# Nanobody mutations at a mixed polar and nonpolar site on aspartate 1-decarboxylase

This site on aspartate 1-decarboxylase posed a problem of mixed chemistry. A helix presented methionine and leucine beside charged aspartates, while nearby strands and loops offered lysines, a tyrosine and backbone groups. A binder had to cover nonpolar surface without burying polar groups unpartnered. All structures and binding outcomes described here were computed, not measured.

Target sequence: MQCTMLKAKLHQARVTHAELEYEGSCAIDGDLMDMAGILEYEQIQIYNIDNGERFETYAIRGEAGSKIISVNGAAAHKAQPGDRVIICAYANYTSAELINFKPSLIYMAEGNEVKGTSNAIPVQVA

Starting nanobody: DVQLVESGGGLVQAGGSLRLSCAASGFTFSKTFMYWGRQAPGKGREWVSGIGSGGGFKAYASSVKGRFTISRDNAKNTLYLQMNNLKPEDTALYYCAKISNTKPNRWYWGQGTQVTVSS

The two are predicted to dock like this:
């Protein structure tokens, strides 16, 4: 059996640029990609908290330390600078691979600073 | 095999300082994002700090920001945590960690070094 699992999440990152004329992609600060374990050209899903748009694209490595999150090409119609987004990478896992699986969950603060990380989402209480 | 070996823990009075080290082997340390975490008795693991491969990117949990400094020496394959102005609530097992960039998404941790801060 194979399952598609959340591999990595950048939670509530801020869009820094929206570049309609640049080739379609999402440029992400290379340090953030390394921290999350997101590879260049890996498919990502982007959920815009501020306008409700959801779209997929691929990650391109932005300058390390820049804190850039640039939504490029046609996807620039779905986000603008200042929007809060959730950036997710998914991967397919066999049952054997899941035995030691932990997601990489990166929680963002103002200016795309990192405020925390986790390997599990807290249990929702009633 | 990935190995992470922490050292430098001990007993220290509140307001004191300690410097932790993590000796790394079995992977290309100079190209790897590294973490410090801690676990107090009866509590879950808590992220403390992270550092990018070149040492320029650094991030800290709010509870330690301004008191702890993460650093690395890529020539010695060693990760450091300078802990200043220690408080009793900093008492924990401190460990360094890395994530595998391959599938499966796997975390590696050292066995940790105990830090105990007395009042």
């Amino acid at each position: 059996m194979q399952c598609t699992m959340l591999k990595a999440k950048l939670h509530q990152a801020r869009v820094t640029h929206a570049e309609l004329e640049y080739e379609g992609s999402c440029a992400i600060d290379g340090d953030l990609m390394d921290m999350a374990g997101i590879l260049e050209y890996e498919q990502i899903q982007i959920y815009n908290i501020d306008n409700g748009e959801r779209f997929e694209t691929y990650a391109i490595r932005g300058e390390a330390g820049s804190k850039i999150i640039s939504v490029n090409g046609a996807a620039a119609h779905k986000a603008q600078p200042g929007d809060r987004v959730i950036i997710c990478a998914y991967a397919n896992y066999t049952s054997a691979e899941l035995i030691n699986f932990k997601p990489s969950l990166i929680y963002m603060a103002e200016g795309n600073e990192v405020k925390g990380t986790s390997n599990a989402i807290p249990v929702q209480v009633a | 095999d990935v190995q992470l070996v922490e050292s430098g823990g001990g007993l220290v009075q509140a307001g004191g300082s300690l410097r932790l080290s993590c000796a790394a082997s079995g992977f290309t340390f100079s190209k790897t994002f590294m973490y410090w975490g801690r676990q107090a008795p009866g509590k879950g693991r808590e992220w403390v700090s992270g550092i990018g491969s070149g040492g320029g990117f650094k991030a800290y949990a709010s509870s330690v920001k301004g008191r702890f400094t993460i650093s690395r020496d890529n020539a010695k394959n060693t990760l450091y945590l300078q802990m200043n102005n220690l408080k009793p609530e900093d008492t924990a097992l401190y460990y360094c960690a890395k994530i595998s960039n391959t599938k499966p998404n796997r975390w590696y941790w050292g066995q940790g070094t105990q830090v105990t801060v007395s009042s």

Residues were numbered sequentially along each chain, without an antibody scheme. In the starting model, the binder's Phe33 and Tyr35 (binding loop CDR1), Trp47 (framework) and Phe57 (CDR2) gathered around target Met35, while CDR3 reached target Lys7 and Tyr93. Every mutation was in the binder, and each candidate was compared with the baseline, the best design up to that point.

## Phe57 to Ile, Ile99 to Leu

The modelled interface deteriorated with Phe57 to Ile and Ile99 to Leu. Phe57 had rested against target Asp31, Leu32 and Met35, whereas Ile99 in CDR3 had only grazed the site. The candidate could not be placed reliably, so lost aromatic cover on the helix was only a possible cause.

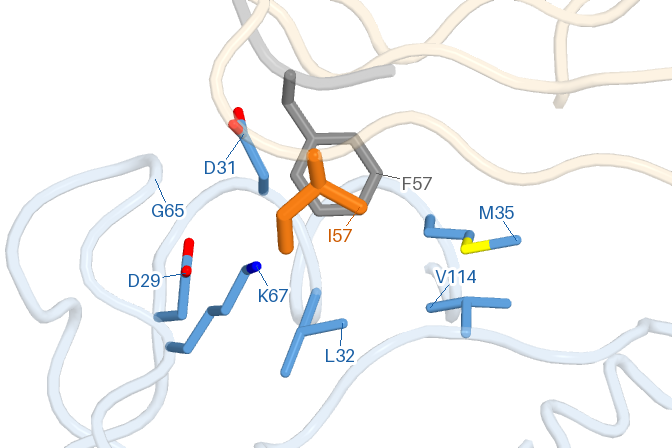
Phe57 to Ile near target Asp31, Leu32 and Met35, with the old side chain gray, the new one orange and target residues blue. Each close-up shows one of several predicted models, with close polar atoms joined by dashes; the text counts only contacts that most of the models share.

## Tyr35 to Phe, Ala59 to Met

Tyr35 to Phe with Ala59 to Met was predicted to be damaging. Tyr35 had hydrogen-bonded to the backbone of target Met35, and Ala59 in CDR2 had touched target Val114. No dependable pose emerged. Either the missing hydroxyl or the longer methionine might have been responsible.

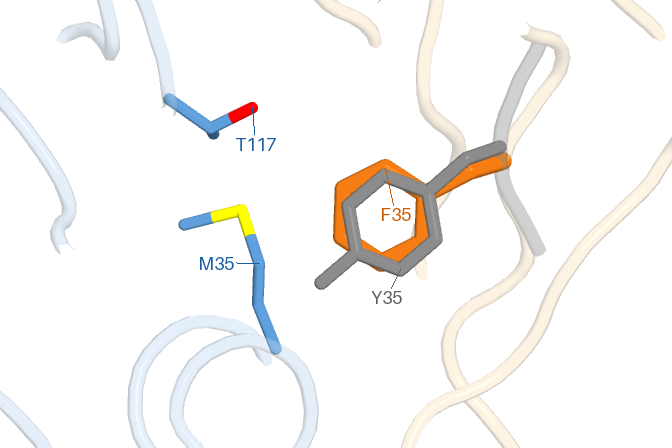
Tyr35 to Phe beside target Met35 and Thr117.

## Gly56 to Thr, Pro104 to Gly

With Gly56 to Thr and Pro104 to Gly, the modelled interface improved, and both mutations entered the baseline. Position 56 in CDR2 made no stable contact before or after. In CDR3, Pro104 had lain against target Tyr93 and Glu97, whereas glycine only brushed the surface.

Its neighbours gained, however: binder Lys103 formed a salt bridge with target Glu97, and binder Asn105 a hydrogen bond with target Tyr93. Replacing rigid proline may have let the loop settle, although neither mutation was tested alone.

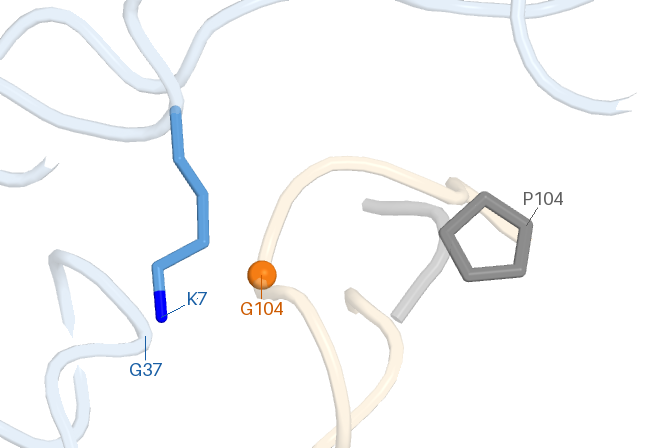
Pro104 to Gly near target Lys7 and Gly37, with the old binder laid onto the new pose.

## Phe33 to Gln, Phe57 to His, Ile99 to Thr

Combining Phe33 to Gln, Phe57 to His and Ile99 to Thr was predicted to be severely damaging. Both phenylalanines had packed against target Met35, with Ile99 at its fringe. The candidate had no reliable placement, plausibly because more polar side chains made poor partners for methionine.

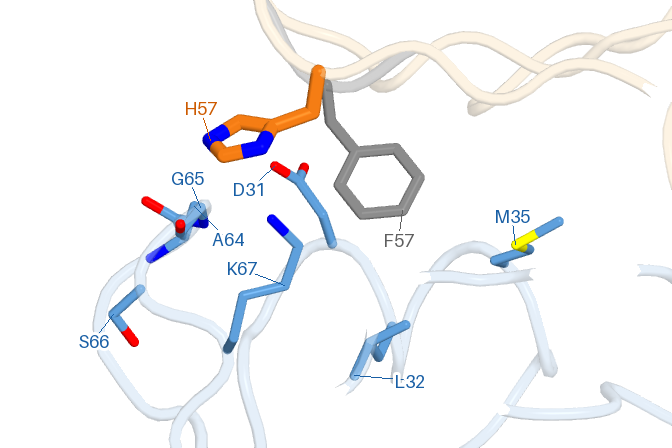
Phe57 to His, overlaid on the earlier pose, near target Asp31, Leu32 and Met35.

## Asn105 to Leu, Arg106 to His

The CDR3 mutations Asn105 to Leu and Arg106 to His made the modelled interface deteriorate. Leucine packed against target Lys7 and Ser104 but could not reproduce asparagine's hydrogen bond to target Tyr93. Histidine lost arginine's faint contact with target Glu97. Binder Lys103 also released target Asn92 and Tyr93, and new packing elsewhere apparently did not compensate.

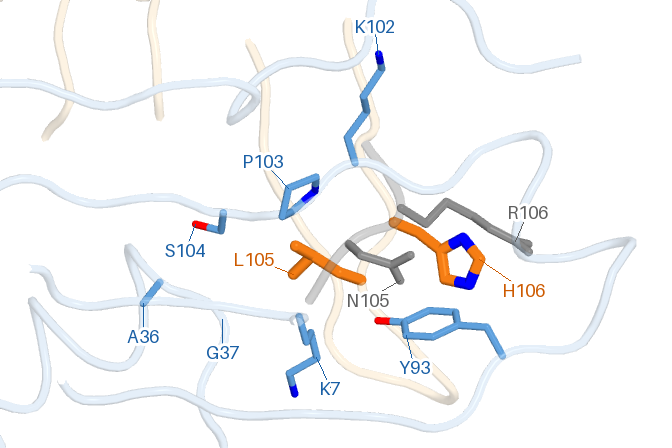
Asn105 to Leu and Arg106 to His near target Lys7, Tyr93 and Ser104.

## Phe33 to Lys, Asn101 to Trp, Lys103 to Tyr

The modelled interface deteriorated sharply under Phe33 to Lys, Asn101 to Trp and Lys103 to Tyr, and no credible pose remained. The mutations put a charge where Phe33 had covered target Asp34 and Met35, added CDR3 bulk near target Leu39, and removed the charge paired with target Glu97. Any of these could have contributed.

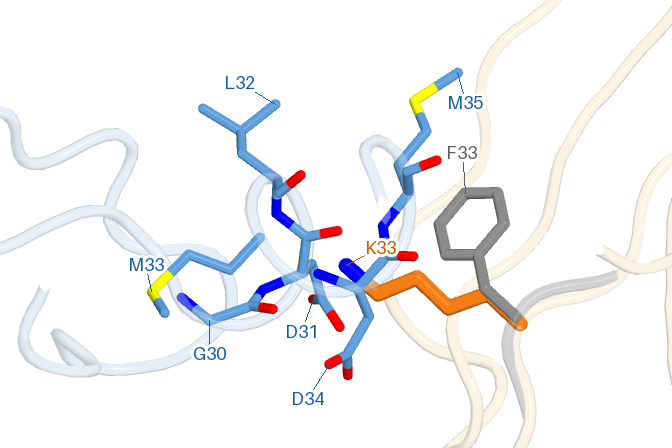
Phe33 to Lys, overlaid on the earlier pose, beside target Asp34 and Met35.

## Lys103 to Arg, Trp107 to Leu

Pairing Lys103 to Arg with Trp107 to Leu was predicted to be damaging. Arginine kept lysine's contacts with target Asn92, Tyr93 and Glu97 and added a backbone hydrogen bond with that tyrosine. Further along CDR3, leucine scarcely reached target Asn119, against which tryptophan had packed. This loss seemed the likelier cause, but was not isolated.

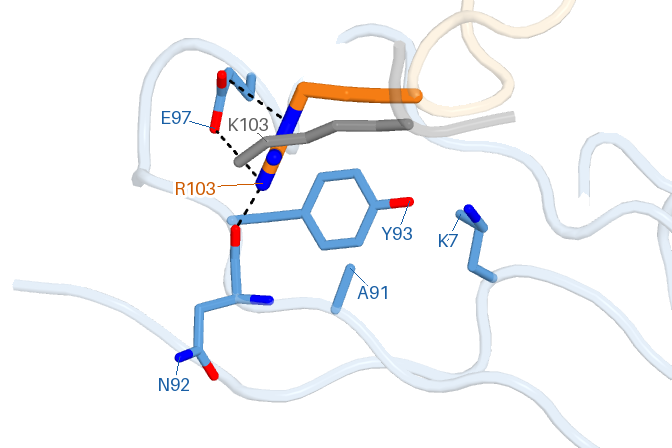
Lys103 to Arg among target Asn92, Tyr93 and Glu97.

## Tyr35 to Ile, Gly52 to Asn

A large deterioration of the modelled interface followed Tyr35 to Ile and Gly52 to Asn. Isoleucine lacked the hydroxyl that had bonded to the target Met35 backbone, and asparagine added a side chain where CDR2 had skimmed target Asp31. Without a trustworthy pose, lost bonding could not be distinguished from crowding.

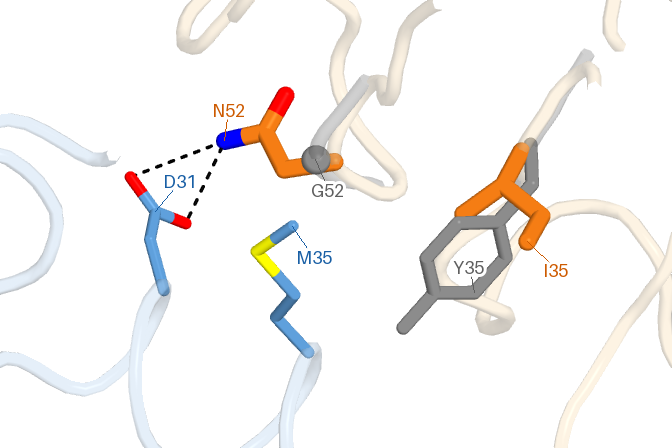
Tyr35 to Ile and Gly52 to Asn with target Asp31 and Met35.

## Phe33 to Met, Lys103 to Asp

Phe33 to Met together with Lys103 to Asp was predicted to be highly damaging, leaving the binder's position unresolved. A flexible chain replaced the ring on target Asp34 and Met35. Aspartate also reversed the charge facing target Glu97, which may have turned attraction into repulsion.

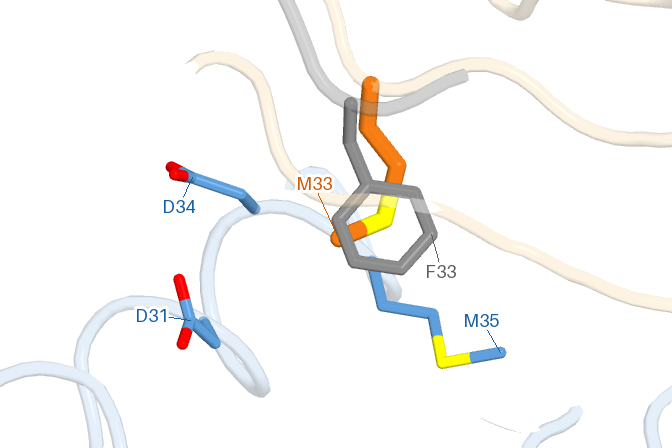
Phe33 to Met beside target Asp31, Asp34 and Met35.

## Gly104 to Gln, Asn105 to Trp

With Gly104 to Gln and Asn105 to Trp, the modelled interface deteriorated greatly. Gly104 had sat near target Ala36 and Gly37, and Asn105 had fitted among target Lys7, Tyr93 and Phe101. No reliable pose was found, perhaps because this stretch of loop had little room for larger residues.

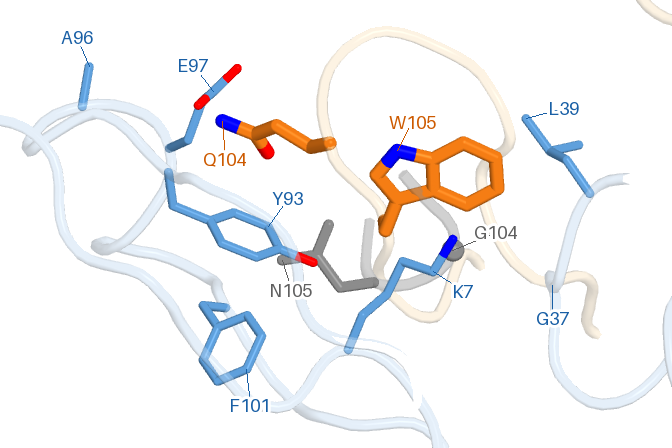
Gly104 to Gln and Asn105 to Trp near target Lys7, Gly37 and Tyr93.

## Phe33 to Met, Lys103 to Arg, Trp107 to Leu

The candidate carrying Phe33 to Met, Lys103 to Arg and Trp107 to Leu was predicted to be severely damaged and could not be positioned with confidence. The latter two mutations had earlier cost less and preserved a pose. The additional harm therefore pointed to Phe33, probably through its packing on target Asp34 and Met35.

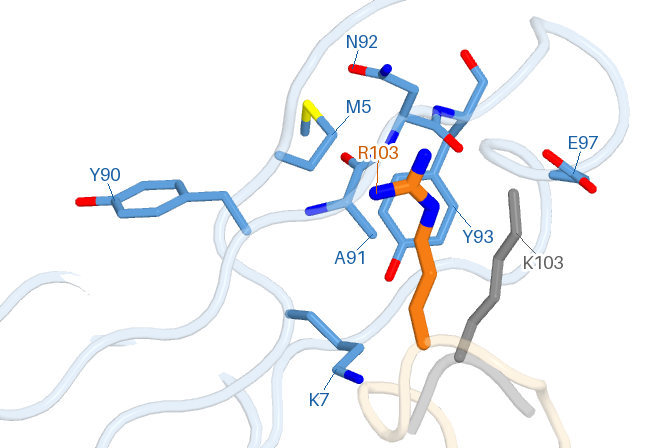
Lys103 to Arg, overlaid on the earlier pose, near target Asn92, Tyr93 and Glu97.

## Ser53 to Asp, Gly104 to Glu, Asn105 to Thr

Ser53 to Asp, Gly104 to Glu and Asn105 to Thr caused a steep deterioration of the modelled interface, with no dependable pose. Ser53 in CDR2 had lightly touched target Asp34, so aspartate risked repulsion. Glutamate may have crowded CDR3, and threonine may have missed the hydrogen bond to target Tyr93.

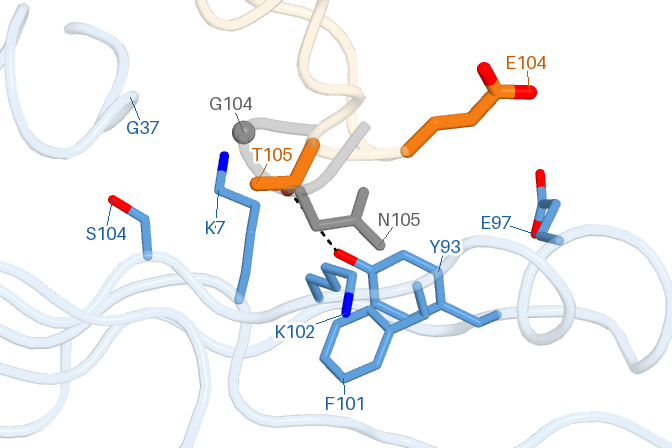
Gly104 to Glu and Asn105 to Thr near target Lys7, Tyr93 and Glu97.

## Phe33 to Met, Lys103 to Arg

Phe33 to Met with Lys103 to Arg was predicted to be very damaging. Placement was uncertain even with binder Trp107 intact. Since Arg103 had previously maintained the salt bridge to target Glu97, suspicion again fell on removing the ring from the target helix.

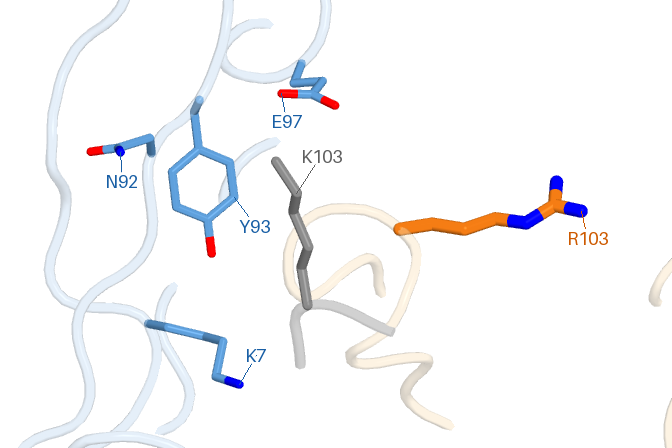
Lys103 to Arg, superimposed on the earlier pose, with target Lys7, Asn92, Tyr93 and Glu97.

## Asn101 to Arg, Trp107 to Tyr

After Asn101 to Arg and Trp107 to Tyr, the modelled interface deteriorated severely and yielded no convincing pose. Asn101 had just reached target Leu39, an unpromising neighbour for a long, charged side chain. Tyrosine may also have covered target Asn119 less well than tryptophan had.

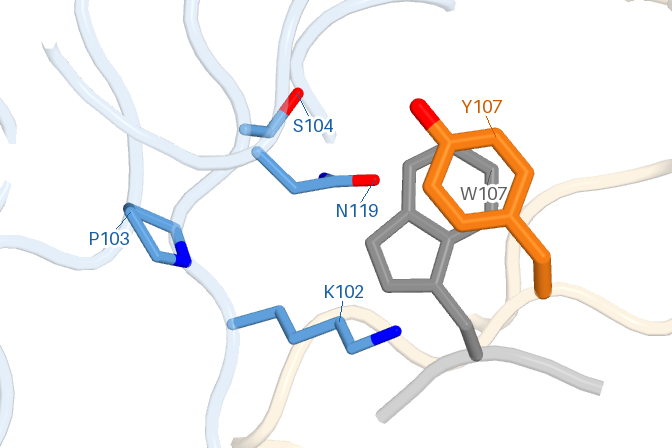
Trp107 to Tyr near target Lys102 and Asn119.

## Tyr35 to Ala, Thr102 to Tyr

Tyr35 to Ala with Thr102 to Tyr was predicted to be advantageous, and this candidate became the baseline. Alanine gave up both the packing and the hydrogen bond at target Met35. Position 102 in CDR3 exchanged a marginal contact with target Leu39 for one with target Glu97.

The pose shifted, bringing binder Ile99 against target Met35, while binder Asn105 lost its bond to target Tyr93 and its packing on target Phe101. These contacts did not readily explain the gain.

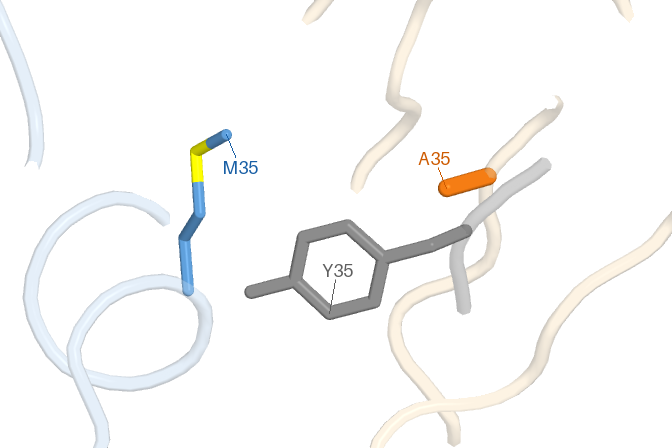
Tyr35 to Ala beside target Met35.

## Phe33 to Trp, Ile99 to Asp, Tyr102 to Ala

The modelled interface deteriorated drastically with Phe33 to Trp, Ile99 to Asp and Tyr102 to Ala. Phe33 and Ile99 had both packed against target Met35, while Tyr102 had made little contact. No firm pose resulted, but an oversized ring or a charge beside the methionine offered plausible explanations.

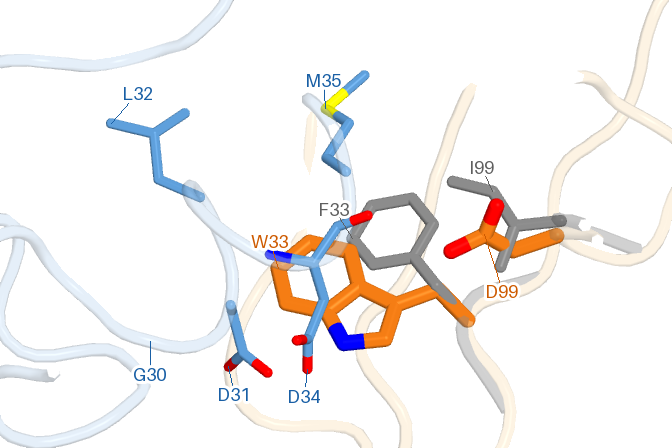
Phe33 to Trp and Ile99 to Asp, overlaid on the earlier pose, near target Asp34 and Met35.

## Tyr102 to Leu, Arg106 to Lys

Tyr102 to Leu and Arg106 to Lys were jointly predicted to be damaging. Leucine gained packing on target Gly37 and Leu39. However, Arg106 had lain against target Asn100 and hydrogen-bonded to its backbone, whereas lysine held no lasting contact. Losing the guanidinium group may have outweighed the new packing.

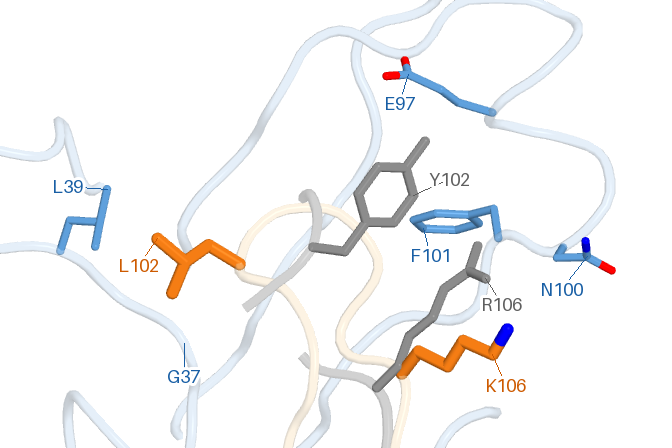
Tyr102 to Leu and Arg106 to Lys near target Gly37, Leu39 and Asn100.

## Ala35 to Tyr, Ser100 to Asp, Asn101 to Ala

The modelled interface improved greatly with Ala35 to Tyr, Ser100 to Asp and Asn101 to Ala, and all three were kept. Tyr35 recovered its packing and backbone hydrogen bond at target Met35. Ala101 settled against target Gly37 and Leu39, a nonpolar patch suited to a methyl group, where asparagine had made no stable contact. Position 100 in CDR3 had no consistent partner in either form.

As the pose shifted, binder Tyr102, Gly104 and Asn105 gained contacts with target Leu39, Tyr93 and Lys7, respectively, while binder Ile99 and Lys103 lost contacts. The benefit could not be assigned to any single mutation.

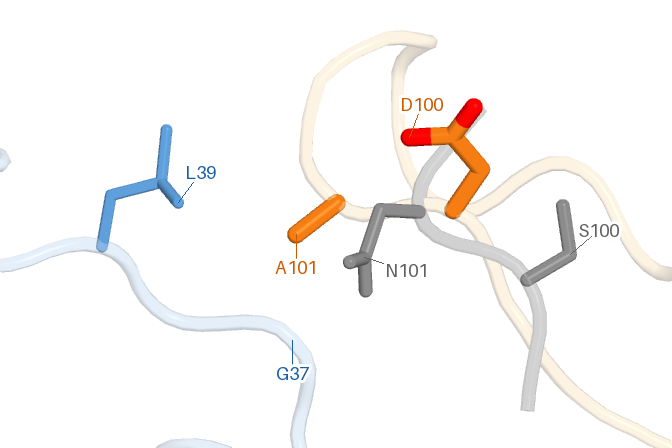
Ser100 to Asp and Asn101 to Ala near target Gly37 and Leu39.

## The resulting design

This last candidate was the best overall and was predicted to be far better than the start. It carried Gly56 to Thr, Ser100 to Asp, Asn101 to Ala, Thr102 to Tyr and Pro104 to Gly. Its interface was modelled with confidence, although framework Arg45 lay near the like charge of target Lys102.

Final sequence: DVQLVESGGGLVQAGGSLRLSCAASGFTFSKTFMYWGRQAPGKGREWVSGIGSGGTFKAYASSVKGRFTISRDNAKNTLYLQMNNLKPEDTALYYCAKIDAYKGNRWYWGQGTQVTVSS

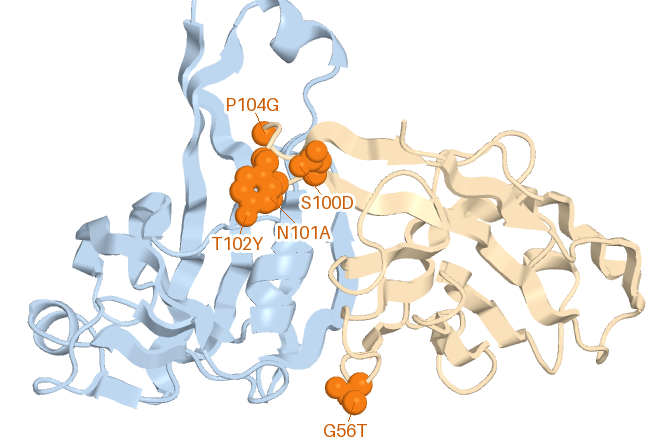
The whole final complex, with the target pale blue, the binder pale orange and side chains that differ from the start as orange spheres.

## What the target asked of a binder

The predictions favored aromatic cover around target Met35, supplied by binder Phe33, Tyr35 and Phe57. The evidence was clearest for Phe33. Tyr35 contributed a hydrogen bond in the best design but was dispensable in a shifted pose. Binder Trp47 and Ala59 extended the packing onto the neighbouring target strand.

In CDR3, the favored combination placed small Ala101 and aromatic Tyr102 against target Leu39, with Gly104 bonding through its backbone to target Tyr93. Compact, polar Asn105 hydrogen-bonded to target Ser104 and the backbone of target Ala36. Binder Lys103, Arg106 and Trp107 seemed worth retaining, though none was a principal contact in the final pose.

The predictions disfavored candidates with polar or charged replacements for the nonpolar residues around target Met35, bulky residues at binder positions 101 and 104, or substitutes for binder Phe33 or Asn105. Because mutations came in groups, most of these preferences remained inferences about combinations.